# Mutating an antibody Fv against hemerythrin

The target is hemerythrin from a Gammaproteobacteria bacterium.

Target sequence: MPLVEWTDELVVGVPAIDNAHREFVDLLNALPEAPPEEFRRLFARLAEHTREHFAEEEQLMERSAFPVTAVHKAEHERVLAELEEVLQQLERDDIEGAREYVREQLSAWFVLHRNTMDYVTAVHIQRTLG

Starting Fv, numbered sequentially along each chain: VH: QVQLLESGAVLARPGTSVKISCKASGFGGFRYIDHWVKQRPGQGLEWIGGNQPYKQTTMYDPKFQGRVTITADTSTSTVFMELSSLRSEDTAVYYCARDFDGVLLYWGQGTLVTVSS VL: DIQMTQSPSSLSASVGDRVTITCKASQDEEFIESWYQQKPEKAPKSLIYYTSFSLDGVPSRFSGSGSGTDYTLTISSLQPEDFATYYCLQLLLELITFGGGTKVEIK

In silico complex, binder last:
Amino acid sequence: MPLVEWTDELVVGVPAIDNAHREFVDLLNALPEAPPEEFRRLFARLAEHTREHFAEEEQLMERSAFPVTAVHKAEHERVLAELEEVLQQLERDDIEGAREYVREQLSAWFVLHRNTMDYVTAVHIQRTLG
Amino acid sequence: QVQLLESGAVLARPGTSVKISCKASGFGGFRYIDHWVKQRPGQGLEWIGGNQPYKQTTMYDPKFQGRVTITADTSTSTVFMELSSLRSEDTAVYYCARDFDGVLLYWGQGTLVTVSS
Amino acid sequence: DIQMTQSPSSLSASVGDRVTITCKASQDEEFIESWYQQKPEKAPKSLIYYTSFSLDGVPSRFSGSGSGTDYTLTISSLQPEDFATYYCLQLLLELITFGGGTKVEIK
């Protein structure tokens, strides 16, 4: 079973965000069973993809004057720092710690964040730029 | 699957101090912003302060300034609140609550502090 | 300094009633407004995020609305398990302000 099953309920209605979320979910679901070298490569790709996605989303928040941009950006900063810490774990060969992070923390975080701040942000973007 | 477990109830004398803890379990290897909330018997919720580990700062409501210290141990995913110079009006339940995207999604079970002479 | 004035402080209602609780912020700032339910001897439980977004597992009879400084929680058809105290909350960055609470009691 995938860690996150992609369904229409995950769609927030802003194509740039939805495309980025779909790629994030694809990467996330490929990680649990990846052999160690592939795991490292896929996790590094996931981290880079997340950084790119957050930058694009933050640009949309600024263009749309999203009222609580600062709160959303702060969560992005926390998550990026978290991903960097896991990249350091991987450099120390802690693959199993990184697998647990993906299964238990990152997957749960994505669903919660999408259901709260990403959805609210997407609604605002649609109303203002859409 | 996040759970916040607070330390046990405390019976204390006026003028002493109490330190209570809030430990996250489940998925909690990375830090979140955690808040402390006071509720006196039959009364509403009052924010005490919050811990910003990412910025290494702590914010306090002015009403508690000078008597409350909030600290964190990132290696154990534990936040602490110490309240000094206890008074009878400090008798209350103290909650920790974890901030996620600007909503307090996860709450500890509450710690009853009873201050009696 | 931002304050949240919640009204009424208490109300009596019957099962099936429509209940409306209001909160007024003292200033129109870039904050997140949310609603919480608390039953006796229990920690609060979050219901509504960012004014009007229901959290997972929250019954559809709960809805939120508002803009600027005026915010409302509505329970469309009160159920026995809804007798509780309700709080609005404003979060501005890391600073939190609670409303005074509204106790919903059996009539």

Every structure and binding verdict here comes from computation rather than experiment.

## Candidate 1: heavy-chain F to P at position 30, light-chain Y to K at position 49

If these mutations enter the starting template, the predicted verdict for binding is severe impairment. Heavy-chain F30 rests against target E82 and Y101, and light-chain Y49 against target T116, M117 and V120. The variant has no reliable pose. Losing either aromatic contact could be responsible.

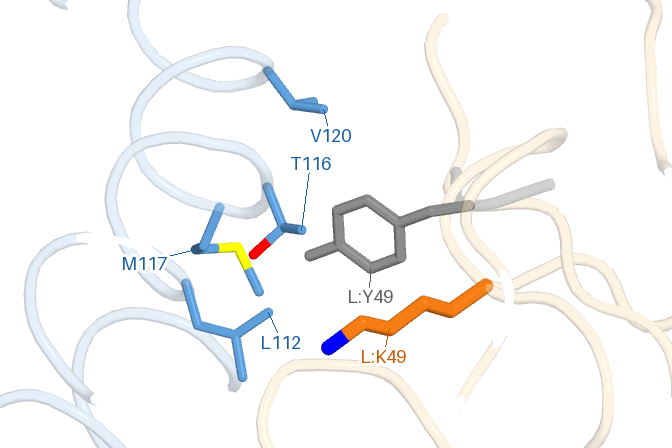
Light-chain Y to K at position 49, old side chain gray and new orange, with target T116, M117 and V120 in blue. In every panel, a dashed line is a polar contact in that particular model; the text goes by what most predictions agree on, which may be fewer bonds.

## Candidate 2: heavy-chain F to H at position 30, light-chain L to F at position 93

This binder is expected to bind far less avidly than the template. Histidine makes the ring facing target E82 and Y101 more polar, while phenylalanine enlarges a CDR-L3 residue that only grazes target A70. The variant cannot be placed confidently, so contacts offer no explanation.

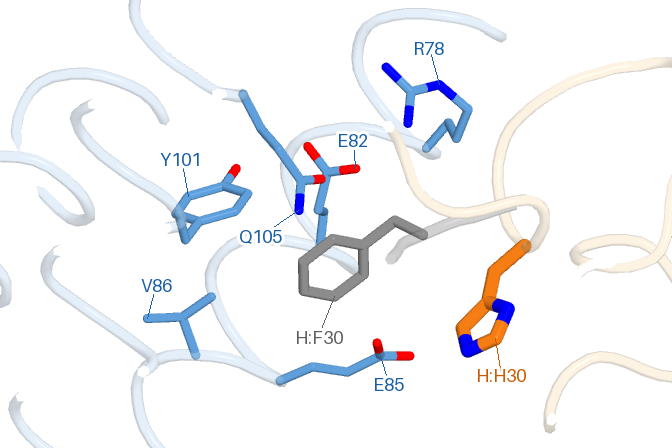
Heavy-chain F to H at position 30, overlaid on the template pose near target E82, E85 and Y101.

## Candidate 3: heavy-chain F to Y at position 100, light-chain I to Y at position 32

Predicted binding, this pair versus the template: far worse. Heavy-chain F100 meets target W109, L112 and H113, and light-chain I32 meets target V68 and V71. These largely nonpolar patches may tolerate extra bulk poorly, but no dependable pose emerges to confirm that.

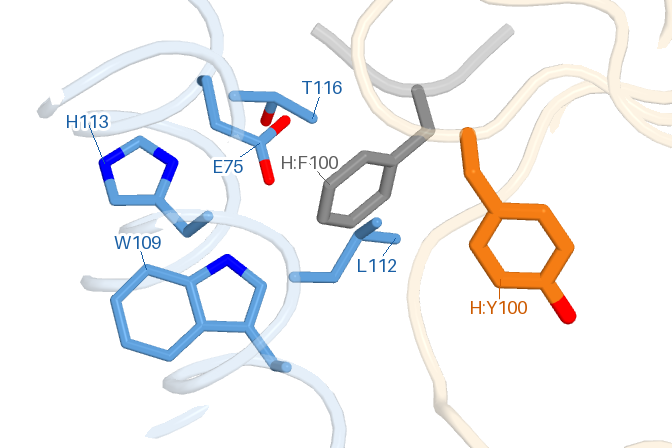
Heavy-chain F to Y at position 100, with target W109, L112 and H113.

## Candidate 4: heavy-chain F to H at position 30, R to L at position 31, F to Q at position 100

Computed binding verdict for these three mutations: improved. Heavy-chain H30 trades packing against target E82 and Y101 for a hydrogen bond to E85. Heavy-chain R31 only brushes target R78, whereas leucine settles against A81 and E82 and may relieve charge repulsion. Heavy-chain Q100 keeps target W109 but gives up L112 and H113.

The pose shifts. Heavy-chain F27 leaves target A108 for E82, V86 and Y101, and heavy-chain D101 loses its hydrogen bond to target T116. No single mutation can take the credit, and all three enter the template.

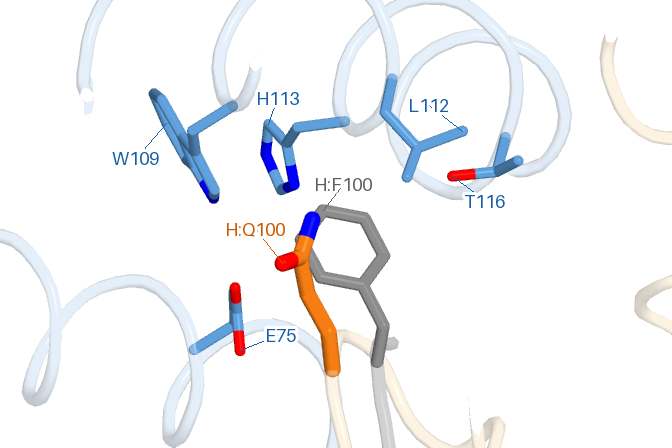
Heavy-chain F to Q at position 100, with target W109, L112 and H113.

## Candidate 5: heavy-chain L to K at position 31, D to K at position 101

With both lysines, predicted association is strongly disfavored relative to the template. Heavy-chain D101 lies near target E75, so reversing its charge looks attractive, but it also hydrogen-bonds to target H113. The variant has no trustworthy pose. Disrupting that bond, or heavy-chain L31's packing against target A81 and E82, may outweigh any electrostatic gain.

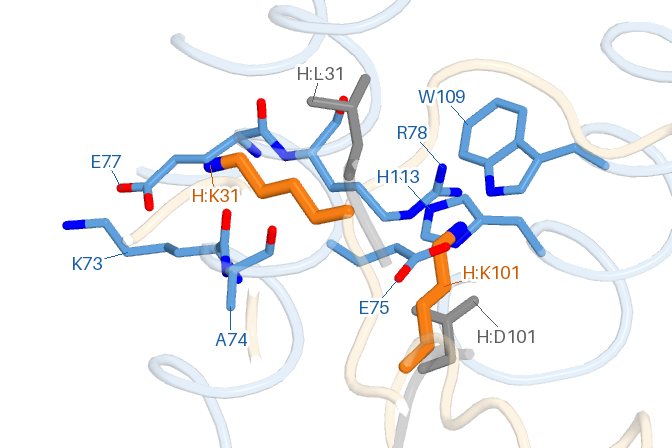
Heavy-chain L to K at position 31 and D to K at position 101, overlaid on the template pose near target E75, R78 and H113.

## Candidate 6: heavy-chain Y to R at position 32, Y to P at position 54

If this pair is introduced, modelled binding is greatly impaired. Heavy-chain Y32 hydrogen-bonds to target R78, whereas arginine sets a probably repulsive positive charge beside it. Heavy-chain P54 loses tyrosine's contact with target A81 and just skims E77. The pose moves, taking heavy-chain F27 off target E82, V86 and Y101.

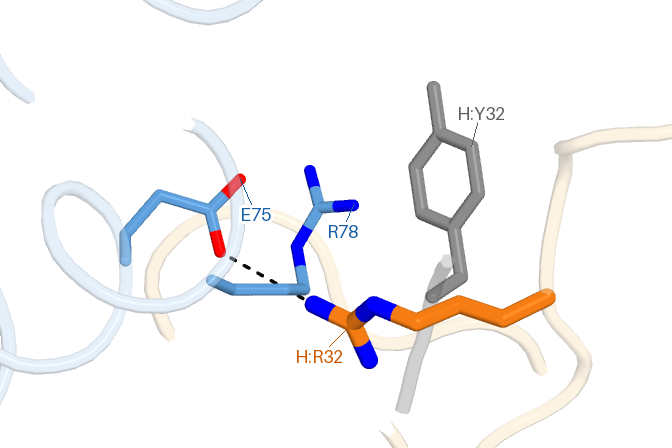
Heavy-chain Y to R at position 32 near target E75 and R78, with the template overlaid on the new pose.

## Candidate 7: light-chain F to I at position 53, I to S at position 96

This binder is predicted to bind more avidly than the template. Light-chain I53 covers target Y119 and V120 as phenylalanine does, and neither residue at light-chain position 96 makes a lasting contact. Elsewhere, light-chain L93 gains packing against target A70, V71 and A74, while heavy-chain Y32 loses its hydrogen bond to target R78. The benefit may be indirect. Both mutations join the template.

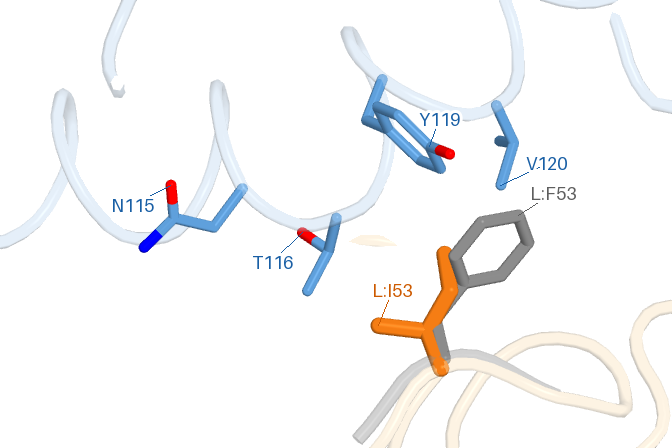
Light-chain F to I at position 53, with target Y119 and V120.

## Candidate 8: heavy-chain K to L at position 55, light-chain L to T at position 93

Predicted binding, these mutations versus the template: worse. Heavy-chain K55 forms a salt bridge with target E77, which leucine cannot replace. The shorter light-chain T93 keeps target A70 and V71 but misses A74. Either loss could matter.

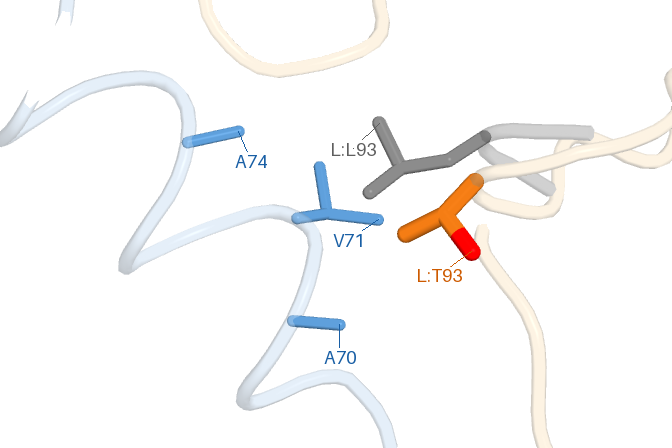
Light-chain L to T at position 93, with target A70, V71 and A74.

## Candidate 9: heavy-chain D to F at position 101, light-chain E to G at position 30

Computed binding verdict for this pair: greatly worsened. Heavy-chain F101 adds contact with target W109 and L112 but lacks aspartate's hydrogen bond to H113 and the backbone bond to E75. Heavy-chain Q100 and L105 lose target W109 and L112, respectively, suggesting that the ring displaces its neighbors. Light-chain position 30 only grazes target P67 and V68 either way.

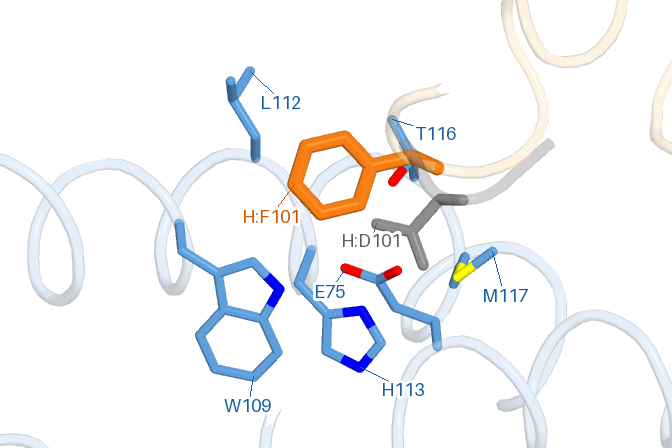
Heavy-chain D to F at position 101, with target E75, W109, L112 and H113.

## Candidate 10: heavy-chain F to E at position 27, light-chain L to F at position 93

For this binder, modelled association is heavily disfavored relative to the template. Heavy-chain E27 keeps target Q105 and adds a backbone hydrogen bond there, but also meets E104, possibly an unfavorable acidic pairing. Light-chain F93 retains target A74 while losing A70 and V71. Heavy-chain D101's backbone bond to target E75 also disappears.

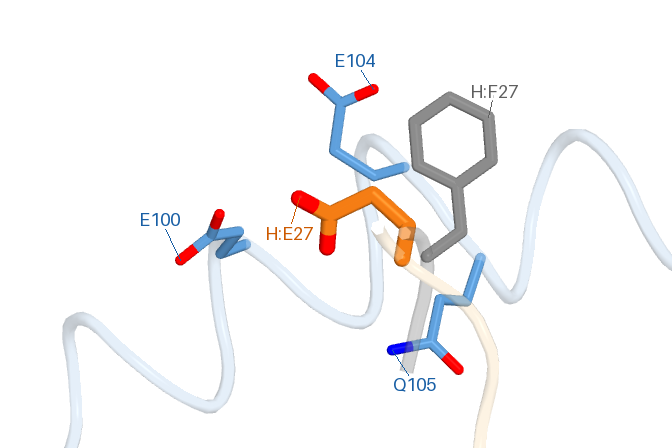
Heavy-chain F to E at position 27, with target E100, E104 and Q105.

## Candidate 11: heavy-chain Q to N at position 100, light-chain E to K at position 30

If these mutations are made, the predicted verdict is impaired binding. Heavy-chain Q100 touches target W109 and L112 in this template, but asparagine, one methylene shorter, reaches only L112. Neighboring heavy-chain D101 loses its backbone bond to target E75. Light-chain K30 sits more firmly against target P67, apparently without compensating.

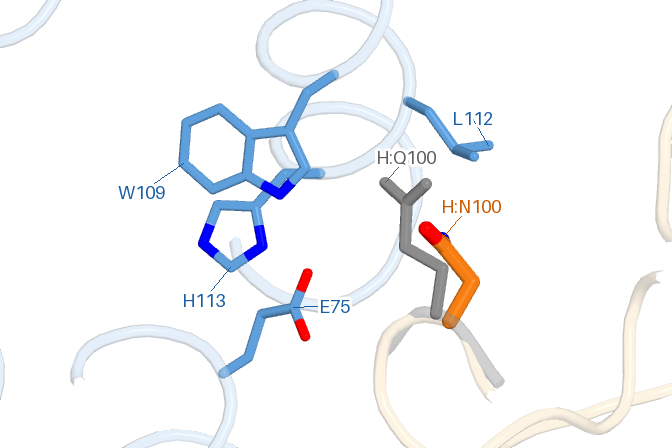
Heavy-chain Q to N at position 100, with target E75, W109 and L112.

## Candidate 12: heavy-chain F to L at position 27 and D to E at position 101, light-chain L to V at position 93

Predicted binding, this trio versus the template: worse. Heavy-chain L27 moves from target Q105 to E104, and light-chain V93 loses target A74. Heavy-chain E101 hydrogen-bonds to target W109 and H113, but remains near the acidic E75 without the backbone bond. Heavy-chain Q100 and L105 again lose packing, so the longer acid may unsettle CDR-H3.

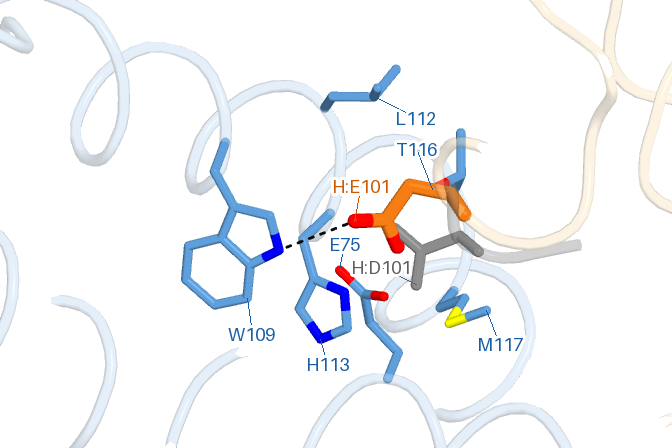
Heavy-chain D to E at position 101, with target E75, W109 and H113.

## Candidate 13: heavy-chain G to M at position 28, V to I at position 103

Computed binding verdict for these mutations: improved. Heavy-chain G28 hardly reaches target Q105, whereas the flexible methionine lies across E82, E85, V86 and Y101. Heavy-chain I103 reaches target L112, where valine makes no stable contact. Heavy-chain Y32 also gains hydrogen bonds to target R78 and E82. Filling unused space plausibly helps, and both mutations enter the template.

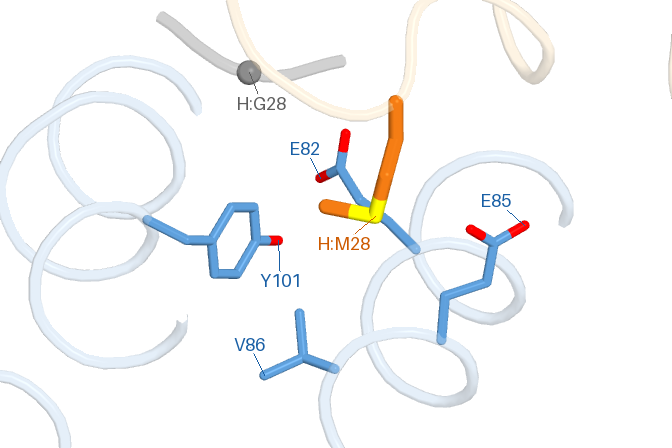
Heavy-chain G to M at position 28 near target E82, E85, V86 and Y101, with the earlier binder overlaid on the new pose.

## Candidate 14: heavy-chain Y to P at position 54, light-chain L to Y at position 93

For this binder, predicted association is about on par with the template, which is retained. Heavy-chain P54 touches target R78 instead of A81, and light-chain Y93 adds target A74 to A70 and V71. Proline's tolerance here suggests that arginine is the larger problem in candidate 6, although the templates differ.

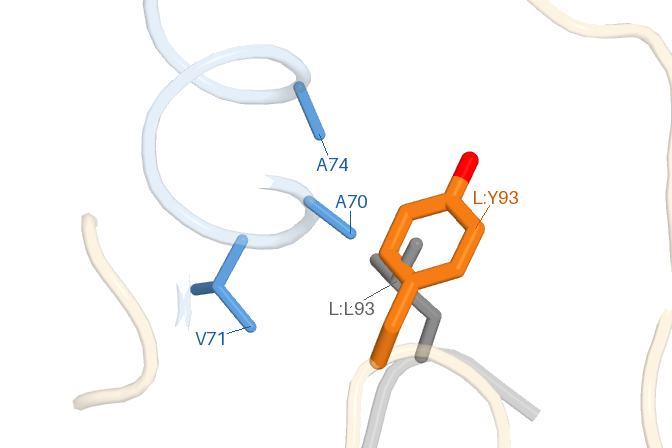
Light-chain L to Y at position 93, with target A70, V71 and A74.

## The resulting design

Candidate 13 is the best overall, with far better predicted binding than the start. It combines the mutations of candidates 4, 7 and 13.

Final Fv: VH: QVQLLESGAVLARPGTSVKISCKASGFMGHLYIDHWVKQRPGQGLEWIGGNQPYKQTTMYDPKFQGRVTITADTSTSTVFMELSSLRSEDTAVYYCARDQDGILLYWGQGTLVTVSS VL: DIQMTQSPSSLSASVGDRVTITCKASQDEEFIESWYQQKPEKAPKSLIYYTSISLDGVPSRFSGSGSGTDYTLTISSLQPEDFATYYCLQLLLELSTFGGGTKVEIK

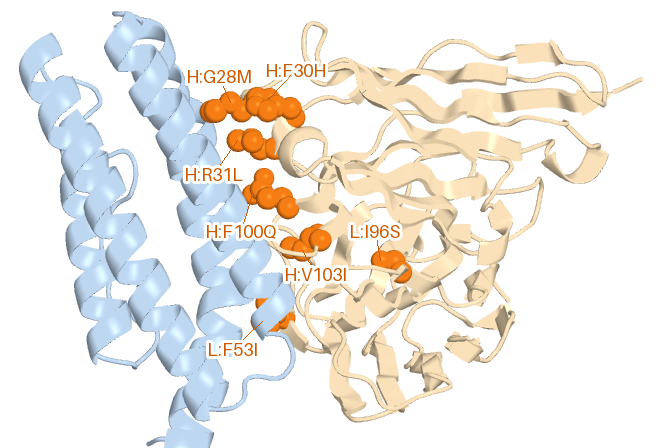
The final complex, target pale blue and binder pale orange, with side chains changed from the start as orange spheres.

## What this target wants

Because mutations come in groups, individual preferences are inferences. In the heavy chain, the predictions favor hydrophobic F27, M28 and L31 around target A81, E82, V86 and Y101. Polar partners complete that side: heavy-chain H30 for target E85, Y32 for target R78, and K55 for target E77. In CDR-H3, they favor Q100 against target W109, a short D101 hydrogen-bonded to target H113, and aliphatic I103 and L105 against target L112.

In the light chain, they favor nonpolar packing from I32, L91 and L93 around target V71, and from Y49, Y50 and I53 across target F66, T116, M117, Y119 and V120.

The predictions argue against placing positive charge beside target R78, placing an acid beside target E104, or losing the salt bridge to target E77. They also discourage shortening heavy-chain Q100 or enlarging heavy-chain D101, even when the larger residue touches more of the target.